A phenylalanine in a helix of the target, with a methionine and an asparagine just before it, was the most distinctive residue of this site. Alongside that helix lay a sheet lined with leucines, isoleucines and valines. The target was a PsbP C-terminal domain-containing protein from Planctomycetia, and the binder was a 67-residue minibinder with two helices. Every structure and outcome here came from computational prediction, and none from an experiment.

Target sequence: MRGFIAGFAVLVVAGSLTAQADKPYDSKEGRYSVAFPGKPTTDSKKAGELTLNTAAVEAKGVGYIVIHSDLPADTVKASKAEDILENGEKGLVMNFKAKVTKSQPTTFGKEKYPARNVTAEVKVDATTLKLRLLIVLANNRVYQVLAVGSEDVVGGPMTEKFFESFEIRK

Starting binder: MSSIEKLFEELEKQFEENKEEWRKEFADSFGDNEKALDILVEYGLLNFGALAYMILKVLERIKREEQ

A model of the two together, with the target as the first chain:
Amino acid sequence: MRGFIAGFAVLVVAGSLTAQADKPYDSKEGRYSVAFPGKPTTDSKKAGELTLNTAAVEAKGVGYIVIHSDLPADTVKASKAEDILENGEKGLVMNFKAKVTKSQPTTFGKEKYPARNVTAEVKVDATTLKLRLLIVLANNRVYQVLAVGSEDVVGGPMTEKFFESFEIRK
Amino acid sequence: MSSIEKLFEELEKQFEENKEEWRKEFADSFGDNEKALDILVEYGLLNFGALAYMILKVLERIKREEQ
């Protein structure tokens, strides 16, 4: 069953290529877990007081990413949570000329963190991509949980598992 | 240079051109707090890079599958 048979079975059974990892991805630094449909690539970039931490994977034409960053406490105090959450949405519109199709304030988790659900379309060249974004403000930490892909694939069960599995730990 | 790489360069150029408009969008919400505004503009810049990277990866996958 090893090697050559798995090669043929994998070619025939594309479903095994869409399987989620055996266990959720656990980010100790980010204090979150999520089931990516593959092993994510991680990165950390600094600019001034900010560090942007990413974990990302592309699977079957859908991109999955979790981003977290800590904002300075005095920036959060000086802001409405709604304005912070809208920053990501406004960035999509201004930088990608996204057409927002859904934008809804909500809460996330048992702690009822301020959050926002966004669905948008981005047209790049001749390709239209559909984008689903959950933004969560957990105290000073902003999480962004995003899936992007063409409409025919982005709405599938792999994407539902990704969003349903996202958890923030205290 | 590939068409996807050219598209990425165009996106970076559009961000630089939109930066002052972005600042204006938030200025009404933050009033005179220039430090908070500067932080949120910087956060938007970092966030743009991460999102652009993922969009590029998805477009590269789509292009490969069309061939």

In the starting model, binder L11, F48, L51, A52 and I55 surrounded that phenylalanine, target F96. Helix 1 ran past the target's N87 to N95 stretch, while helix 2 covered the sheet. Each variant was built on the working design, the best one so far, and compared with it.

## Variant 1: K6→R

Versus the working design, the K6→R variant was predicted to be an equally good binder. Neither lysine nor arginine made a steady target contact from this helix 1 position, so the swap kept the charge and had little to act on. The starting sequence stayed in place.

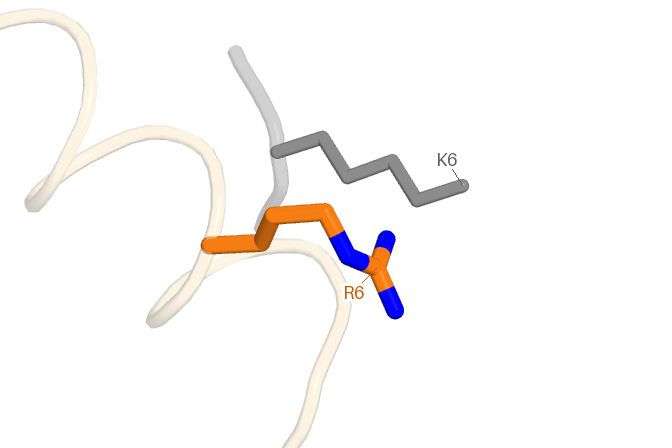
K6→R, with the old binder laid onto the new pose and no target residue near enough to draw; close-ups show the old side chain in gray, the new in orange and target residues in blue. In every panel, a dashed line is a polar contact in that particular model; the text counts only contacts that most of the models share.

## Variant 2: M54→V

For M54→V, the computed binding verdict was favorable. In helix 2, methionine had lain against target A56 and G63; valine kept G63 and traded A56 for I65. Binder A50 also gained packing on target I67, although some contacts elsewhere lapsed. The shorter, branched side chain may have let the helix sit more snugly on the sheet. V54 was carried forward.

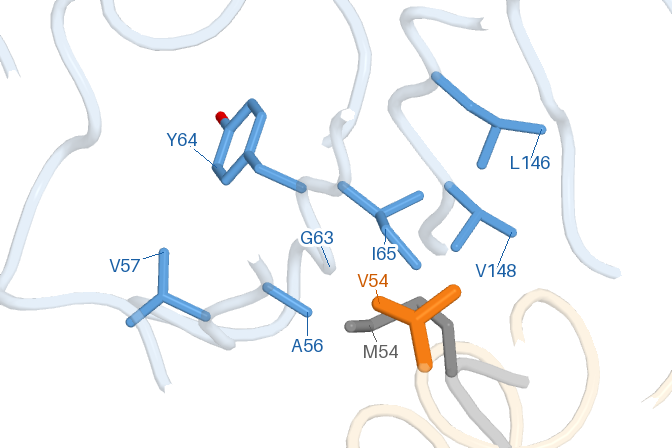
M54→V beside target A56, G63 and I65.

## Variant 3: F48→T

Applied to this binder, F48→T was predicted to be neutral for binding. The helix 2 phenylalanine had packed on target N95 and F96. Threonine still touched both and added a hydrogen bond to N95, which perhaps offset the loss of the ring in this setting. F48 stayed.

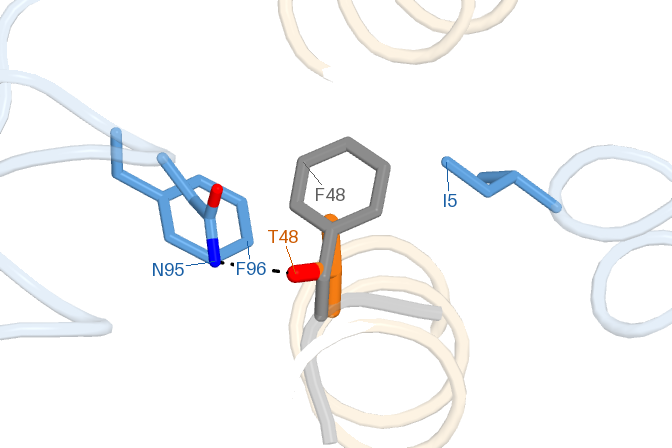
F48→T with target I5, N95 and F96.

## Variant 4: L7→I

Modeling suggested that, upon L7→I, the binder retained its affinity. Leucine in helix 1 had touched target V124, and isoleucine reached both V124 and D125. The side chains match in size and hydrophobicity, and the added contact brought no clear benefit. The mutation was not kept.

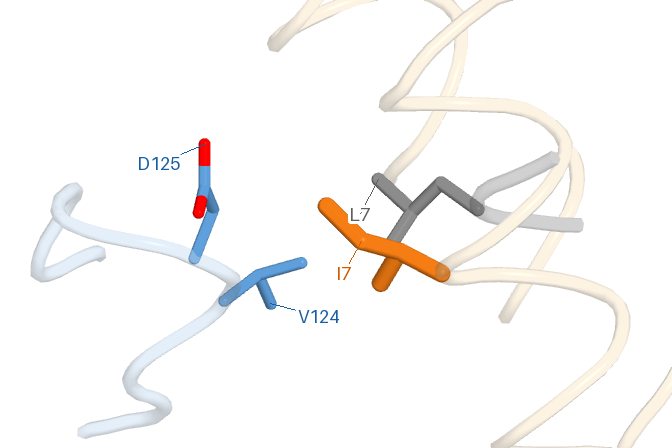
L7→I next to target V124 and D125.

## Variant 5: V58→N

Versus the working design, the V58→N variant was a far weaker binder in prediction. Valine in helix 2 had sat among target G61, V62, L129 and V148. With asparagine, the complex could not be modeled reliably, so no new contacts could be read. A plausible cause was the cost of burying a polar amide against hydrophobic side chains.

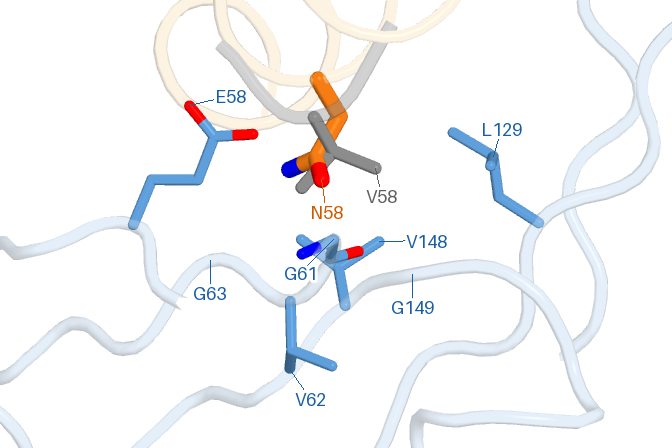
V58→N near target G61, V62, L129 and V148.

## Variant 6: L40→M

The predicted verdict on L40→M was favorable. Leucine in helix 2 had only grazed target L71 and N87. Methionine packed against both, as well as T75 and I84, and its backbone hydrogen-bonded to N87. The longer, flexible chain apparently filled space that branched leucine could not reach. M40 joined V54 in the working design.

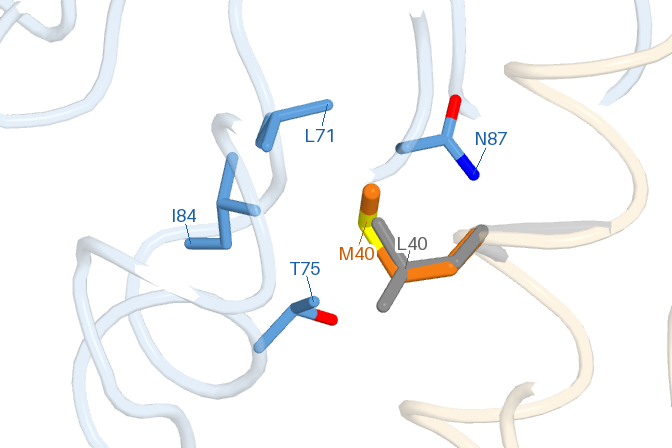
L40→M among target L71, T75, I84 and N87.

## Variant 7: Y43→F

In this binder, Y43→F was predicted to be neutral. Removing the hydroxyl from this helix 2 residue cost a hydrogen bond to target Q144 and the contact with N87. The ring stayed on target S69, L71 and V142 and picked up L52, suggesting that its packing mattered more than the hydroxyl. Tyrosine was retained.

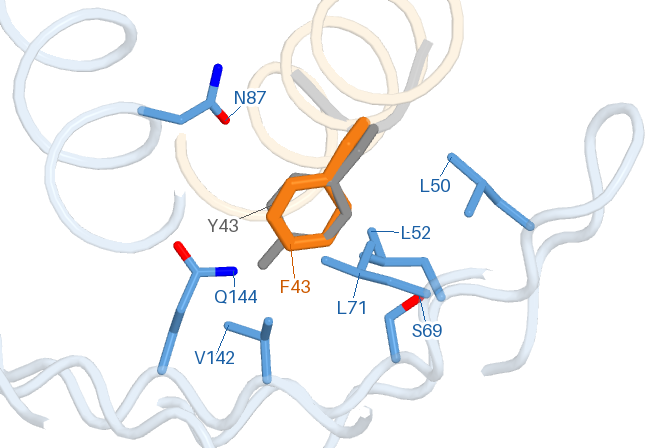
Y43→F with target L52, S69, L71, V142 and Q144.

## Variant 8: E5→K

Modeling suggested that affinity held steady upon E5→K. Glutamate, early in helix 1, had only brushed target R2, and lysine found no lasting partner. Even a charge reversal seemed to matter little this far toward the edge of the interface. The working design was unchanged.

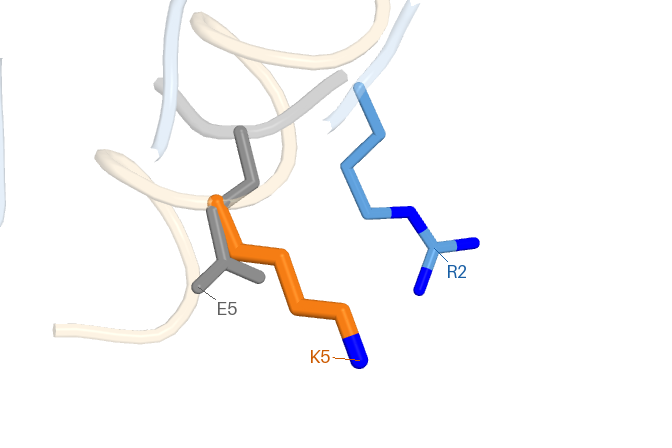
E5→K near target R2.

## Variant 9: E25→M

The E25→M variant was expected to bind about as well as the working design. Glutamate in helix 1 had rested on target M94, and methionine touched both M94 and K90. Meanwhile, binder N18 lost its hydrogen bond to the M94 backbone, among other small losses that may have canceled the added packing. E25 stayed.

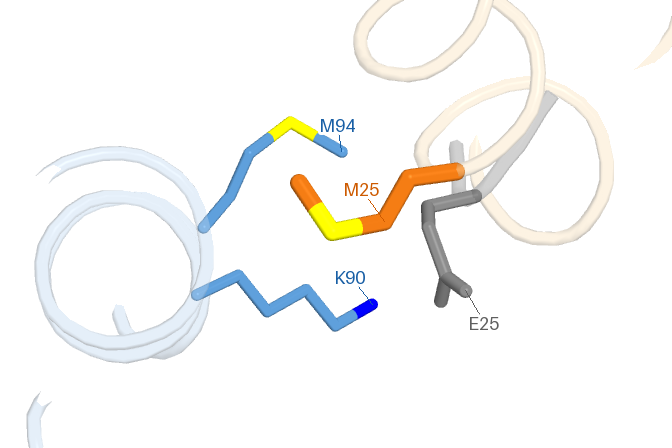
E25→M beside target K90 and M94.

## Variant 10: E9→R/I62→Y

For E9→R/I62→Y, the computed verdict was neutral. In helix 1, E9 had hardly reached target M1, and arginine made no steady contact. Late in helix 2, I62 had skimmed target T127 and L129, whereas tyrosine packed on G61, T127 and S150 and hydrogen-bonded to G61 and S150. However, binder V58 lost its packing on target L129 and V148, so the new polar contacts may have come at the expense of hydrophobic ones. Neither mutation was kept.

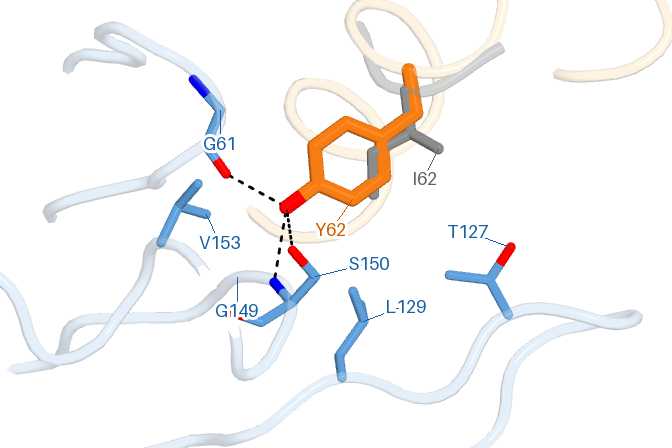
I62→Y with target G61, T127, L129 and S150.

## Variant 11: V58→H

Applied to the working design, V58→H was predicted to be severely detrimental. Valine had packed on target V62, L129 and V148, and histidine left no trustworthy model of the complex. Asparagine and histidine are both larger and more polar than valine, so the site appeared to prefer a compact hydrophobic group, though size and polarity could not be separated.

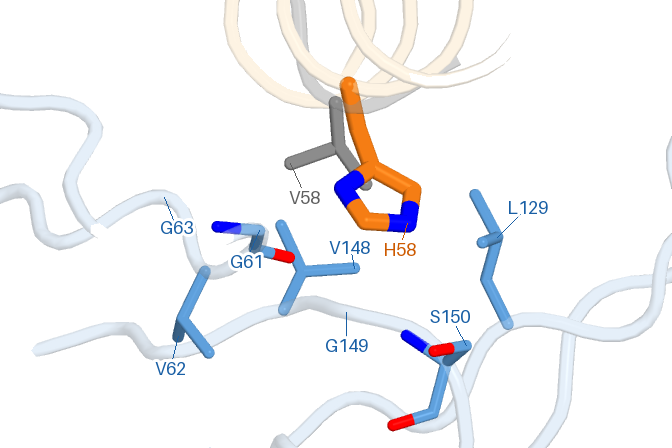
V58→H near target V62, L129 and V148.

## Variant 12: F30→T

Modeling suggested that, upon F30→T, the binder lost affinity. The helix 1 phenylalanine had lain across target S79 and D83, while threonine made only glancing contact with A78 and S79. Binder F26 also came off target K90. Threonine was probably too short to cover this patch, and F30 was retained.

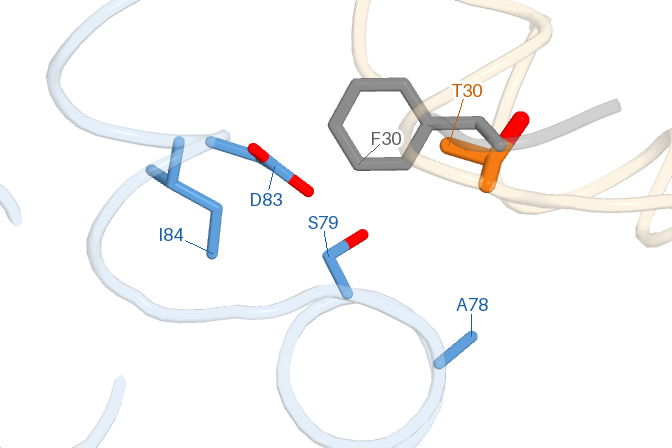
F30→T beside target A78, S79 and D83.

## Variant 13: L46→D

Versus the working design, the L46→D variant was predicted to be the weaker binder. Leucine in helix 2 had nestled among target F8, A47, L50 and L52, of which aspartate kept only L52. A short, charged side chain likely both underfilled this hydrophobic patch and paid to shed its water. L46 stayed.

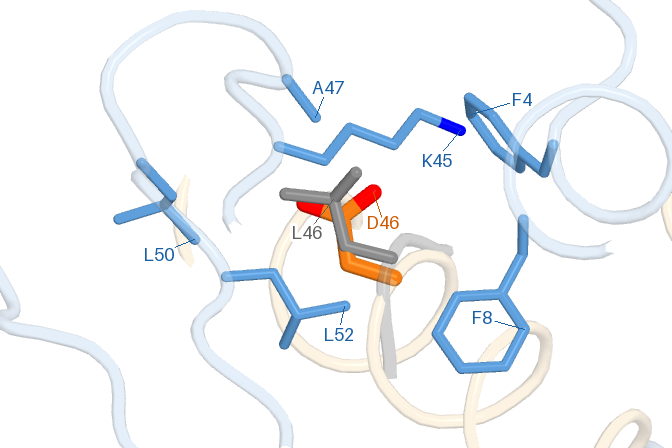
L46→D among target F8, A47, L50 and L52.

## Variant 14: F15→A/A50→L

Looking at F15→A/A50→L, the predicted verdict was favorable. In helix 1, alanine kept the contact that phenylalanine had made with target N95. In helix 2, A50 had been only loosely in touch with the sheet, whereas leucine packed on target F8, L52, T54 and I67. Binder W22 shifted from target N95 to N87 and K90, and binder F48 gained target G91.

Leucine may have filled a gap, and losing the F15 ring may have let its neighbors resettle, but neither mutation was tested alone. Both entered the working design.

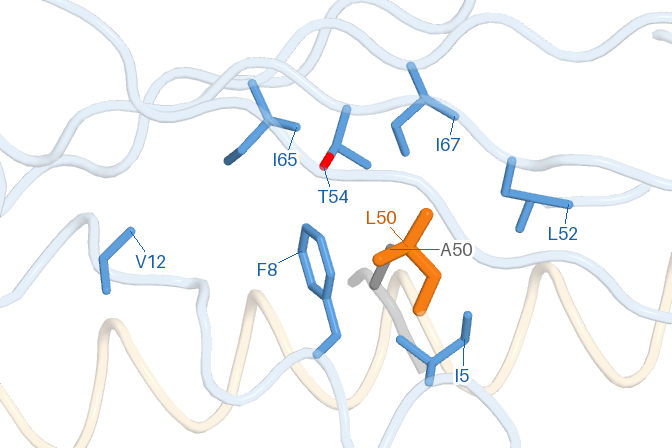
A50→L against target F8, L52, T54 and I67.

## Variant 15: F48→T

Applied to the updated binder, F48→T was predicted to be strongly detrimental. The ring now packed on target G91 and L92 as well as N95 and F96. Threonine again hydrogen-bonded to N95 and touched F96, but reached neither G91 nor L92, and binder W22 slipped off target N87 and K90. The same mutation had been neutral in variant 3, which suggested that the ring had since taken on a larger role. F48 stayed.

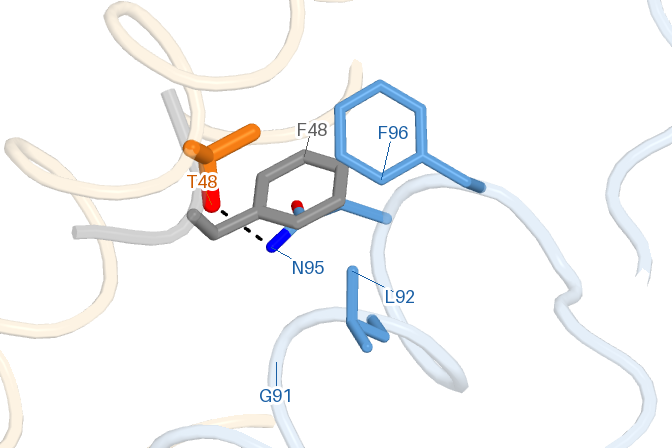
F48→T with target G91, L92, N95 and F96.

## Variant 16: L46→M/F48→T

Modeling suggested that, upon L46→M/F48→T, the binder lost much of its affinity. Methionine kept target A47, L50 and L52, but exchanged F4 for K45 and K46. Threonine again gave up target G91 and L92. Since F48→T alone had caused a large predicted loss, methionine's own effect was unclear, beyond offering no rescue. Both mutations were dropped.

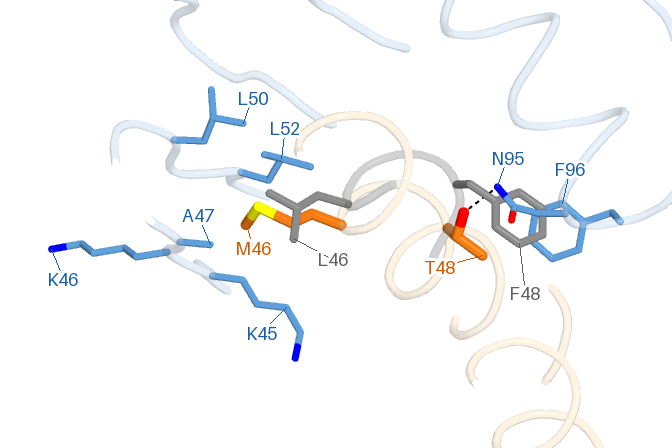
L46→M/F48→T with target A47, L50, L52, N95 and F96.

## Variant 17: G44→T

Compared with the working design, the G44→T variant was expected to bind more weakly. Glycine in helix 2 had been in faint contact with target N87, and threonine hydrogen-bonded to it. Yet binder W22 lost target N87 and K90, and binder A15 lost target N95. Adding a branched side chain here may have disturbed packing worth more than the new bond. Glycine was retained.

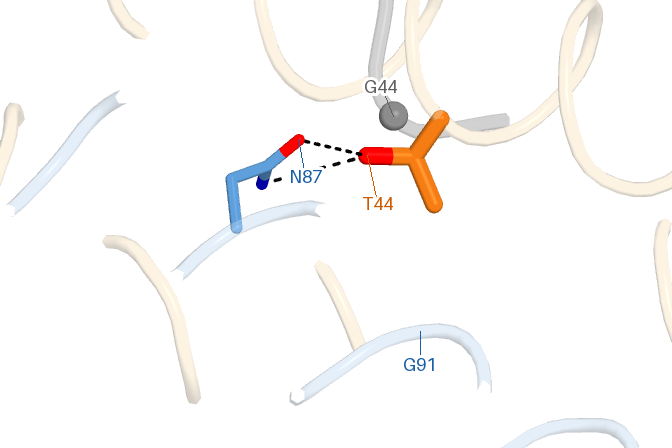
G44→T beside target N87 and G91.

## Variant 18: L7→I

For L7→I in this background, the computed verdict was strongly unfavorable. Leucine now scarcely met target V124, while isoleucine packed on V124 and D125, just as in the neutral variant 4. These local contacts did not explain the loss. Farther along helix 1, A15 and W22 lost the same contacts as with G44→T, hinting that the helix had shifted. L7 stayed.

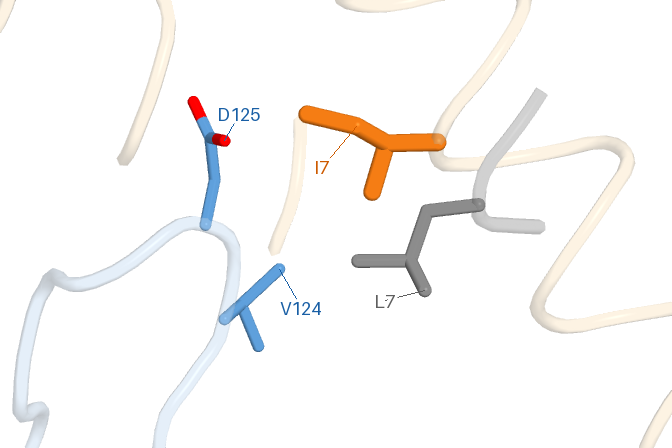
L7→I next to target V124 and D125.

## Variant 19: L46→I/I55→L

Applied together, L46→I/I55→L were predicted to be highly detrimental. Isoleucine at 46 kept target F4, A47 and L52 but lost L50. Leucine at 55, also in helix 2, stayed on target F96 while trading L131 for V148. Binder F48 lost target G91, and binder W22 lost target N87. Both swaps preserved size and hydrophobicity, pointing to side-chain shape, but the loss could not be assigned to either one. Neither was kept.

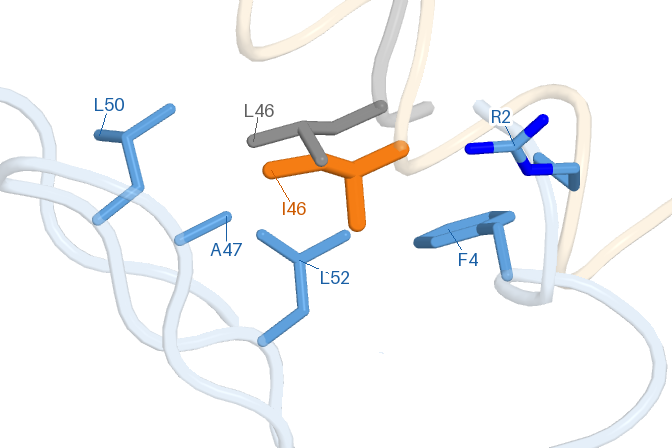
L46→I among target F4, A47, L50 and L52.

## The final design

The best design overall was variant 14, carrying F15→A/L40→M/A50→L/M54→V. It was predicted to bind far better than the starting design, with a confidently modeled interface.

Final binder: MSSIEKLFEELEKQAEENKEEWRKEFADSFGDNEKALDIMVEYGLLNFGLLAYVILKVLERIKREEQ

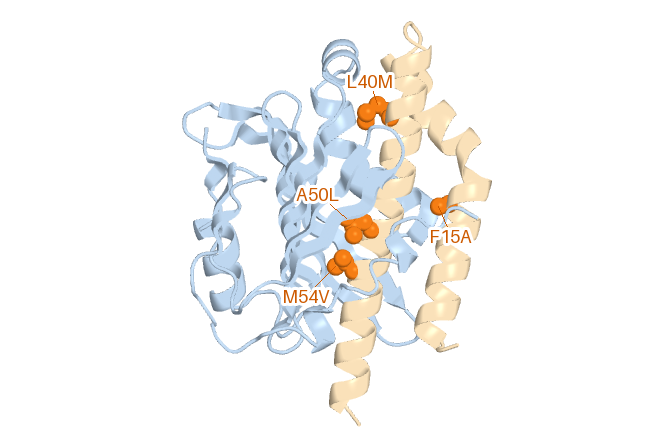
The final complex, with the target in pale blue, the binder in pale orange and side chains that differ from the start as orange spheres.

## What this target wanted

The predictions favored closely fitted hydrophobic side chains along binder helix 2. These were a long, flexible M40 against target T75 and I84, leucine at 46 on target A47, L50 and L52, and compact valines at 54 and 58 on target I65 and V148. Leucine at 50, against target F8, L52, T54 and I67, was favored in combination with alanine at 15.

Aromatic rings also carried the modeled interface. Binder F30 covered target S79, and F48 lay on target G91, L92, N95 and F96 once positions 15, 40 and 50 had changed. Position 43 accepted either tyrosine or phenylalanine when tested. Binder W22 and the hydrogen bonds from binder N47 to target N87 and Q144 were part of the final model, but neither position was mutated.

The predictions disfavored asparagine or histidine at 58, aspartate at 46, and threonine at 30, 44 or, in the final background, 48. Swaps at peripheral positions 5 and 6 changed little, and a new hydrogen bond brought no predicted gain where packing was lost. In the final design, even L7→I and the paired L46→I/I55→L were costly, so a conservative or previously neutral mutation needed checking again whenever the rest of the binder changed.